The target is an isochorismatase from Corynebacterium, possibly a single domain of it: MIEQARIIGDIATITDTNPESLSADTVLADHGLDSLRLMTLVEDWRAAGVEIDYYEMFSLRTLGEWLEHLNVEQG

The starting binder is an antibody Fv: VH: EVQLVQSGGGLVQPGRSLRLSCTASGFTFSDYYMSWVRQAPGKGLEWVGFINKKSKSYTTEYAASVKGRFTISRDDSKSIAYLQMNSLKTEDTAVYYCTRQTTGTSYWGQGTLVTVSS VL: DVVMTQSPLSLPVTPGEPASISCRSSQSSLDSNGNSIVDWYLQKPGQSPQLLIYLNSNRASGVPDRFSGSGSGTDFTLKISRVEAEDVGVYYCMQFLGNLRRTFGPGTKVDIK

Modelled complex:
């Protein structure tokens, strides 16, 4: 299980941004999250035991879509 | 253990139809998207298409070579994925695999031969 | 249409020697930095394909560390540091194209000479 606060914090860290500047409408690719950074996040989360699929994540565009997807997959 | 067991292949004439089945066990089928890949005799692997999972409203995508002729569907209550093949051509002759491919894992059925010949 | 190529298409090897297989995509990845996502599969004689390397460089569970993947942009490489007899088969690279679409390379047949 991965908490929403961790997701937002990890995105902010890897993109070197303020977590308070991230909203549901944030387009993550425009905010510095490329495919290599996404691979890094997914592998870090999977190493912590989160069941997550990179290919589904890569197809999502906004933070809101990410949070909705991960909430459905976790529960 | 995850298993994908296939059935429904055979010899058919050009222009006819055939439906392949892929029965899944060992996982919650409705939580996973399912794909089909084919391999013509002596040739390489060719992605055919997929059907998405329940939480993604069962959307589908197809390779250009089969779009409009093939339909992928699923019955989550029976844990079965289907490949409906219409207007078959001789170039559709192949072993057809169903597969579940996610990050770091890949499960494949045993393959089902479809031969399209006069 | 994305076309994948592999080189060589046929690779006779001597056990214990290294082997290298190249994979090239006709288009860069789906992101603005030109990064592609490539997995590698092995199909041993008479078997269904099996995942070897995922997300460019990660080994799937149970895959020996003599297998490694690398690359970026449109150019990817699978290396076997010391070929074993059980490594014979056809190696396919597969590019993820987004929206869960995928495309395979033509395959490289690895055989003992």

Binder residues carry the prefix HC (heavy chain) or LC (light chain), and unprefixed residues belong to the target. Numbering is sequential along each chain rather than by an antibody scheme.

The site is largely helical. Leu36, Met39, Tyr54, Tyr55 and Phe58 offer nonpolar surface, mainly to the light chain. The heavy chain faces charged residues, including Arg46, Asp53, Glu56 and Glu73, with HC Lys56 hydrogen bonding to His69.

All structures and binding effects here are computed predictions, not experimental results. Each design is made from, and compared with, the best so far, called the template.

## Design 1: CDR-H3 and CDR-L1

What happens with HC p.Thr103Ile/LC p.Asp31Phe? The modelled interface deteriorates sharply, and no reliable pose emerges. In the template, HC Thr103 hydrogen bonds to Asp53 and the Tyr54 backbone, while its own backbone bonds to Arg46 and Asp53. LC Asp31 bonds to Ser35. Neither replacement side chain can hydrogen bond, so either could be responsible.

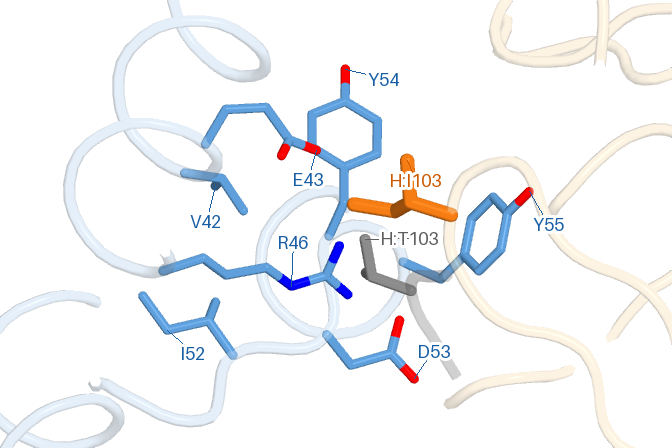
HC p.Thr103Ile, with the old side chain gray, the new one orange and target residues, including Arg46, Asp53 and Tyr54, blue. The close-ups each come from a single predicted structure, whose polar contacts are dashed; only those that persist from model to model count as bonds in the text.

## Design 2: CDR-H2

How does HC p.Asn52Arg fare? It is predicted to bind much more weakly. The asparagine only grazes Glu56, and the arginine finds no lasting partner despite its complementary charge. HC Tyr33 loses its hydrogen bond to Asp53, LC Tyr54 its bond to Arg46, and LC Ile37 its contact with Met39, suggesting that the longer side chain disturbs the wider fit.

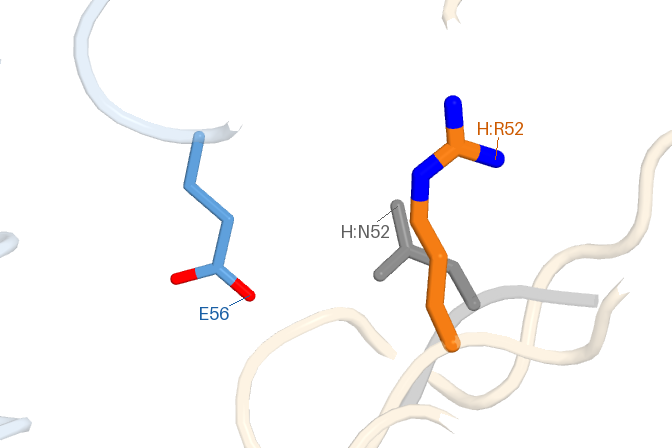
HC p.Asn52Arg beside Glu56.

## Design 3: CDR-H1

What does HC p.Tyr33Trp do? Predicted affinity is essentially unchanged, and the template stays. The tyrosine hydrogen bonds to Asp53 and rests against Glu56, whereas tryptophan gives up the bond and lies across Asp53, Tyr55 and Glu56. The backbone of LC Leu100 gains a bond to Ser59, but HC Thr103 lets go of Arg46. Gains and losses appear to cancel.

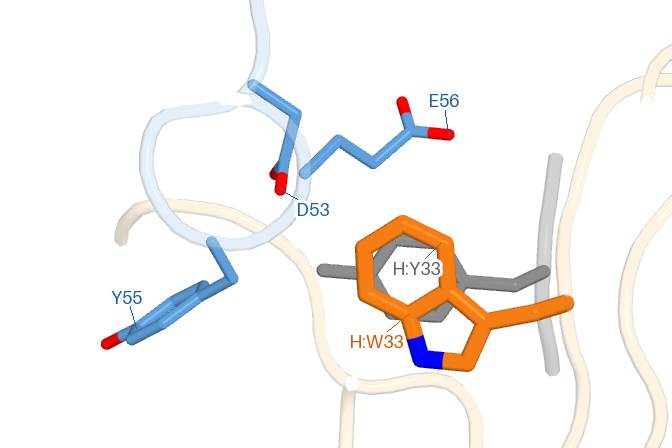
HC p.Tyr33Trp with Asp53, Tyr55 and Glu56.

## Design 4: CDR-H3 and CDR-L1

What follows from HC p.Gly104Gln/LC p.Asp39Trp? The pair is expected to reduce affinity greatly, and the model cannot place the binder with confidence. HC Gly104 sits at the fringe of Arg46, and LC Asp39 hydrogen bonds to Tyr55. Both replacements add bulk, so crowding at either position is plausible.

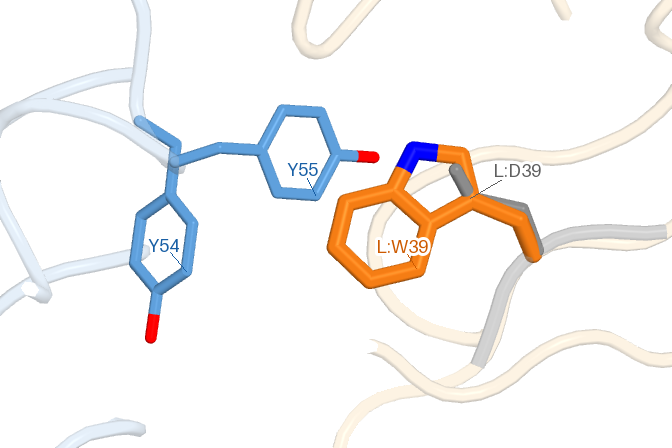
LC p.Asp39Trp, laid onto the template's pose, with Tyr54 and Tyr55.

## Design 5: CDR-H2 and CDR-H3

How does the model respond to HC p.Lys53Glu/p.Thr103Pro? Predicted binding is far weaker, with no dependable pose. HC Lys53 forms salt bridges with Glu56 and Glu73, which glutamate would repel. Proline lacks both the hydroxyl and the backbone NH that HC Thr103 offers the Asp53 region. Either loss could account for the result.

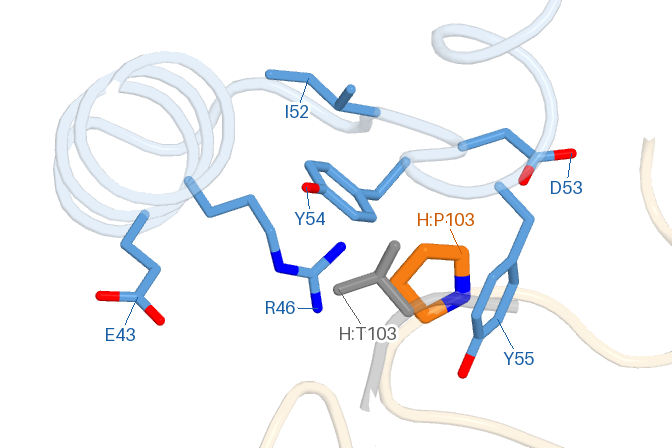
HC p.Thr103Pro near Arg46, Asp53 and Tyr54.

## Design 6: CDR-L3

What is the effect of LC p.Leu100Phe/p.Arg102Trp? The modelled interface improves, and this design becomes the template. Phenylalanine keeps the leucine's contacts with Tyr55 and Glu56 and extends to Ser59. The arginine only skims Tyr55, and the tryptophan has no persistent contact in this model. HC Tyr33 gains packing against Asp53, while framework residue LC Tyr54 loses its bond to Arg46. The broader ring at LC 100 may help, but the mutations are not separated here.

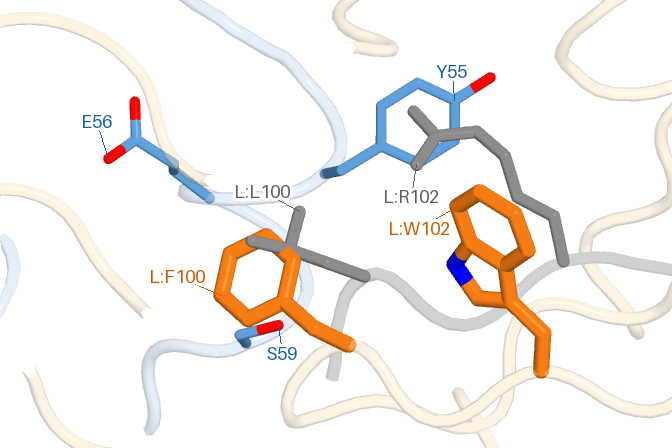
LC p.Leu100Phe/p.Arg102Trp with Tyr55, Glu56 and Ser59.

## Design 7: CDR-H1 and CDR-L3

Where does HC p.Tyr33Leu/LC p.Phe100Leu lead? This design is predicted to bind more weakly. HC Leu33 loses the tyrosine's hold on Asp53 and Glu56, and LC Leu100 keeps Tyr55 and Ser59 but not Glu56. HC Ser55 gains a hydrogen bond to Glu73, apparently too little to make up for the missing rings.

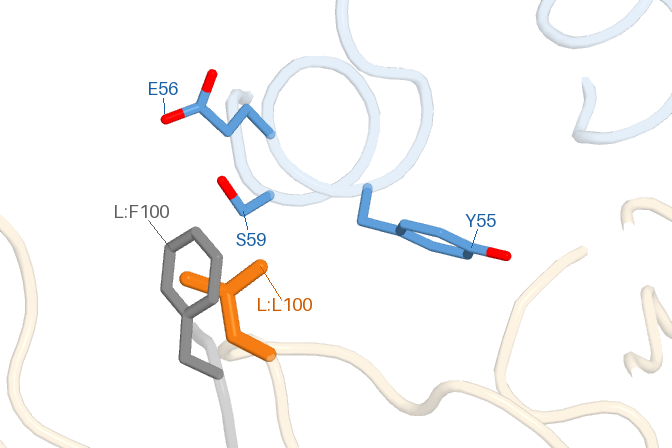
LC p.Phe100Leu with Tyr55, Glu56 and Ser59.

## Design 8: CDR-L1

What does LC p.Asn33Asp change? It is expected to enhance affinity and is carried forward. The asparagine hydrogen bonds to Asp34. The aspartate instead rests against Asp34 and Ser35 and bonds to both the side chain and backbone of Ser35, while LC Asn56 gains contact with Met39. A carboxylate is a good hydrogen bond acceptor, which may outweigh the like charge of Asp34.

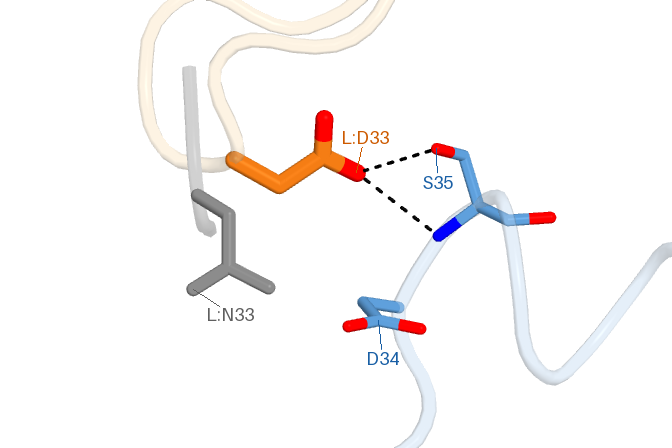
LC p.Asn33Asp with Asp34 and Ser35.

## Design 9: CDR-H3 and CDR-L3

How does HC p.Thr102Lys/LC p.Phe100Asn compare? The modelled interface deteriorates. The lysine keeps the threonine's contact with Asp53 and adds a salt bridge to Glu51. However, the small, polar LC Asn100 no longer holds Tyr55, Glu56 or Ser59, and LC Asn56 leaves Met39. The lost packing may cost more than the salt bridge returns.

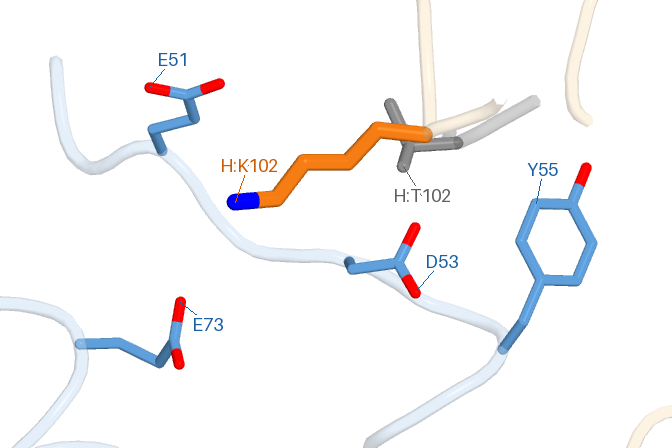
HC p.Thr102Lys with Glu51, Asp53, Tyr55 and Glu73.

## Design 10: CDR-H1 and CDR-L1

What comes of HC p.Tyr32Ile/LC p.Asp39Gln? Affinity is expected to fall. Isoleucine cannot replace the tyrosine's hydrogen bond to Glu51. LC Gln39 keeps the bond to Tyr55 and adds packing, and HC Gln101 also engages Tyr55. Yet the HC Thr103 backbone loses its bonds to Arg46 and Asp53, which suggests an unfavorable adjustment of CDR-H3.

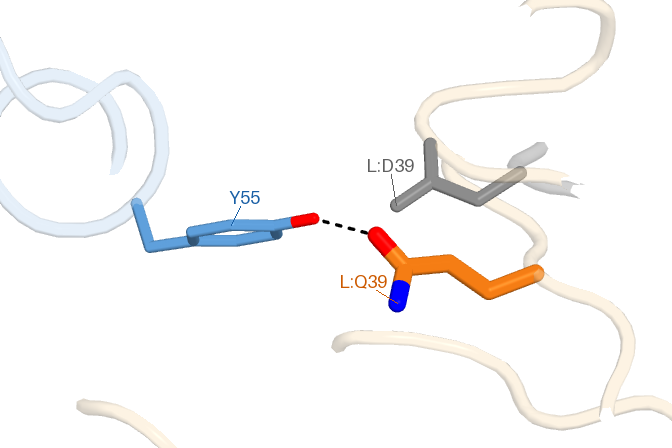
LC p.Asp39Gln beside Tyr55.

## Design 11: CDR-H3 and CDR-L3

What results from HC p.Thr102Lys/LC p.Phe100Leu? The design is predicted to bind much more weakly. The lysine lies against Glu51 as well as Asp53, this time forming its salt bridge with Glu73. LC Leu100 retains only Tyr55, and LC Asn35 and LC Asn56 lose Leu36 and Met39, respectively. These contacts do not explain why the drop is larger than with LC Asn100.

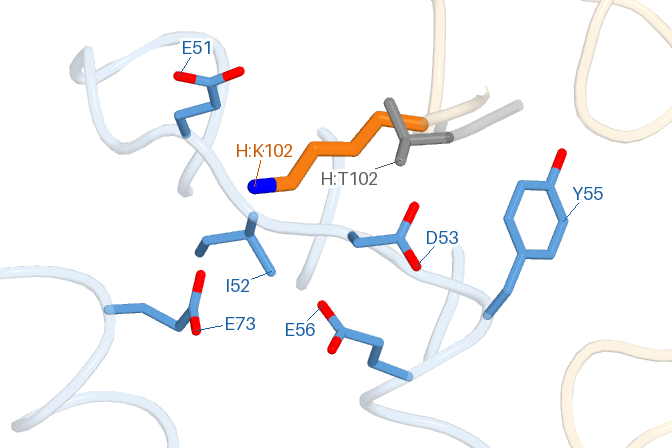
HC p.Thr102Lys with Glu51, Asp53, Glu56 and Glu73.

## Design 12: CDR-H3

What does HC p.Thr103Ala do on its own? It is expected to reduce affinity. Alanine keeps the backbone bond to Asp53 and touches Tyr54 and Tyr55, but loses Arg46 and the hydroxyl's bonds to Asp53 and the Tyr54 backbone. Light-chain packing on Leu36, Met39 and Tyr54 also thins. The threonine hydroxyl therefore seems to help seat the whole binder.

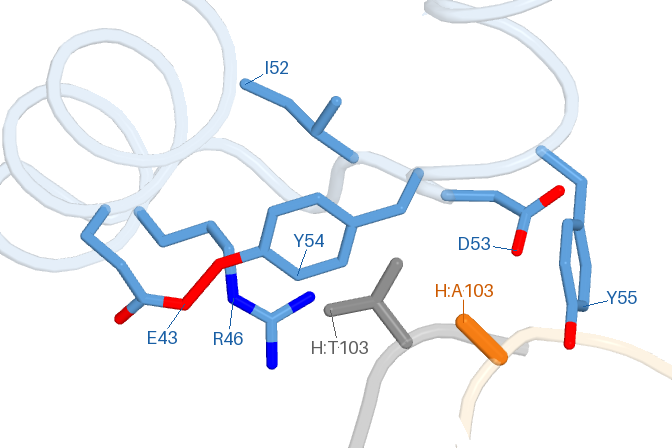
HC p.Thr103Ala near Arg46, Asp53, Tyr54 and Tyr55.

## Design 13: CDR-L3

How does LC p.Phe100Thr affect the complex? Predicted binding weakens. Threonine keeps no stable contact where the ring covers Tyr55, Glu56 and Ser59, and the HC Thr103 backbone loses Arg46. Together with the asparagine and leucine designs, this single mutation suggests that the position needs a large nonpolar surface.

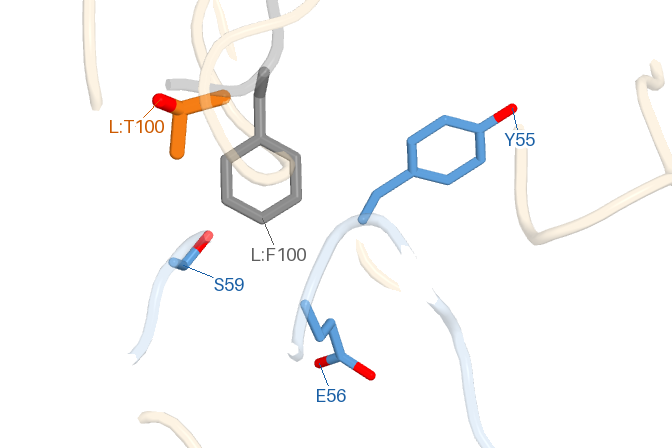
LC p.Phe100Thr with Tyr55, Glu56 and Ser59.

## Design 14: CDR-H1 and CDR-H3

What happens under HC p.Tyr32Trp/p.Thr103Ala? The modelled interface deteriorates severely. Tryptophan only brushes Glu51, losing the tyrosine's hydrogen bond, and alanine again forfeits the hydroxyl's bonds. LC Asp33 also releases the Ser35 backbone. Since the alanine alone costs less, HC Trp32 probably adds to the damage.

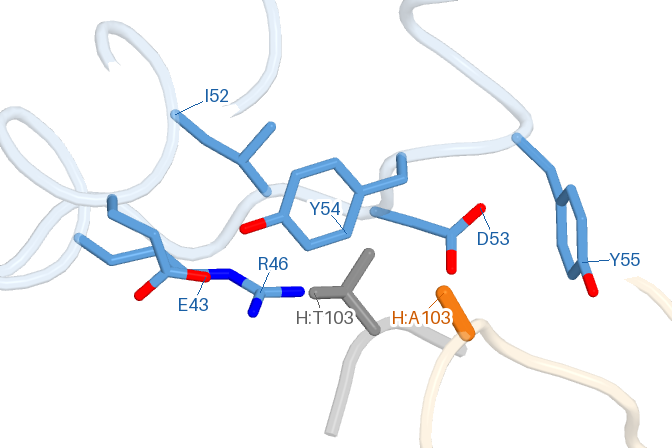
HC p.Thr103Ala with Arg46, Asp53 and Tyr54.

## Design 15: CDR-L1

What is predicted for LC p.Ile37Phe? The mutation is expected to reduce affinity. Isoleucine nestles against Met39 and Tyr54, whereas the ring meets Ser35, Leu36 and Met39 and leaves Tyr54. LC Leu30 loses Phe58, and LC Trp102 loses a contact it has with Tyr55 in the current template. The ring seems too bulky for this spot.

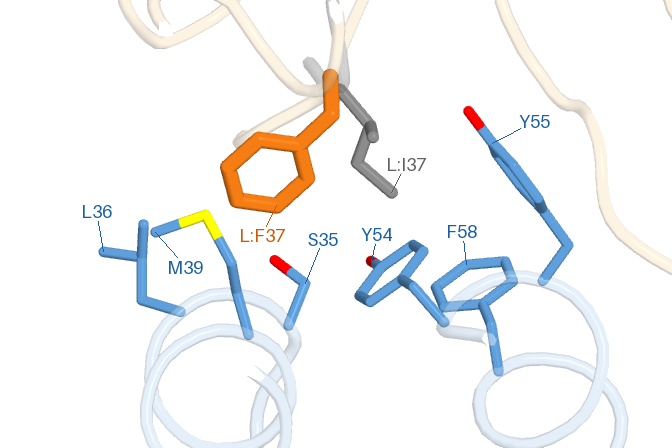
LC p.Ile37Phe with Ser35, Leu36, Met39 and Tyr54.

## Design 16: CDR-H3

What do HC p.Gln101Met/p.Thr105Ser bring? This design is predicted to bind more tightly and becomes the template. Neither position has a stable target contact before or after, and HC Thr102 loses its packing on Asp53. The contacts leave the gain unexplained, although an effect on loop shape is conceivable.

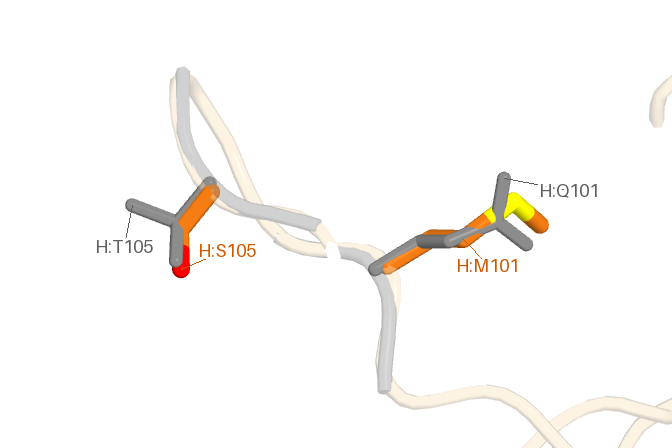
HC p.Gln101Met/p.Thr105Ser, with no target residue close enough to draw.

## Design 17: CDR-H3 and CDR-L1

How does HC p.Thr103Lys/LC p.Ile37Ala perform? Predicted affinity drops steeply, and the pose shifts. Lysine keeps only the threonine's backbone bond to Asp53 and brings positive charge close to Arg46. Alanine appears too short to reach Met39 and Tyr54, and LC Asn58 loses a hydrogen bond to Glu43. Repulsion and lost packing may both contribute.

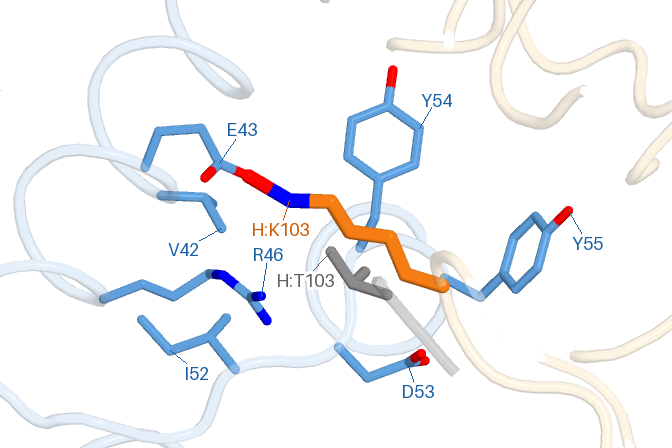
HC p.Thr103Lys near Arg46, Asp53 and Tyr54.

## What the predictions favor

The best overall is design 16, which carries HC p.Gln101Met/p.Thr105Ser and LC p.Asn33Asp/p.Leu100Phe/p.Arg102Trp. It has a confidently modelled interface and is predicted to bind much more tightly than the starting Fv.

Its sequence is: VH: EVQLVQSGGGLVQPGRSLRLSCTASGFTFSDYYMSWVRQAPGKGLEWVGFINKKSKSYTTEYAASVKGRFTISRDDSKSIAYLQMNSLKTEDTAVYYCTRMTTGSSYWGQGTLVTVSS VL: DVVMTQSPLSLPVTPGEPASISCRSSQSSLDSDGNSIVDWYLQKPGQSPQLLIYLNSNRASGVPDRFSGSGSGTDFTLKISRVEAEDVGVYYCMQFLGNFRWTFGPGTKVDIK

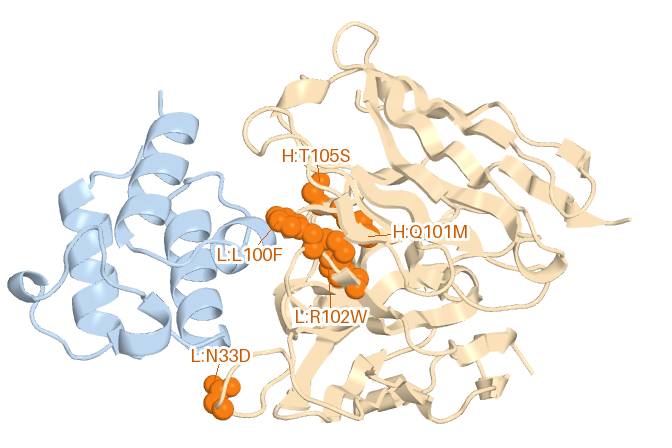
The final complex, with the target pale blue, the binder pale orange and side chains that differ from the start as orange spheres.

Around Arg46, Asp53 and Tyr54, the predictions favor the small hydroxyl side chain of HC Thr103, since every design replacing it fares worse. HC 33 suits an aromatic residue, either tyrosine or tryptophan. HC Tyr32 near Glu51, HC Lys53 between Glu56 and Glu73, and LC Asp39 at Tyr55 seem worth keeping, though each is mutated only in pairs.

On the nonpolar surface, the models prefer phenylalanine at LC 100 over Tyr55, Glu56 and Ser59, and a medium aliphatic side chain at LC 37 against Met39 and Tyr54. LC Leu30, LC Leu55 and LC Phe96 complete this packing. Near Ser35, aspartates at LC 31 and LC 33 are favored. In the final model LC Asp31 makes the hydrogen bonds, while LC Asp33 lies against the like-charged Asp34.

The predictions argue against arginine at HC 52, a ring at LC 37 and small polar residues at LC 100. They also caution against positive charge beside Arg46, added bulk at HC 104 and LC 39, and trading aromatic packing for a new salt bridge.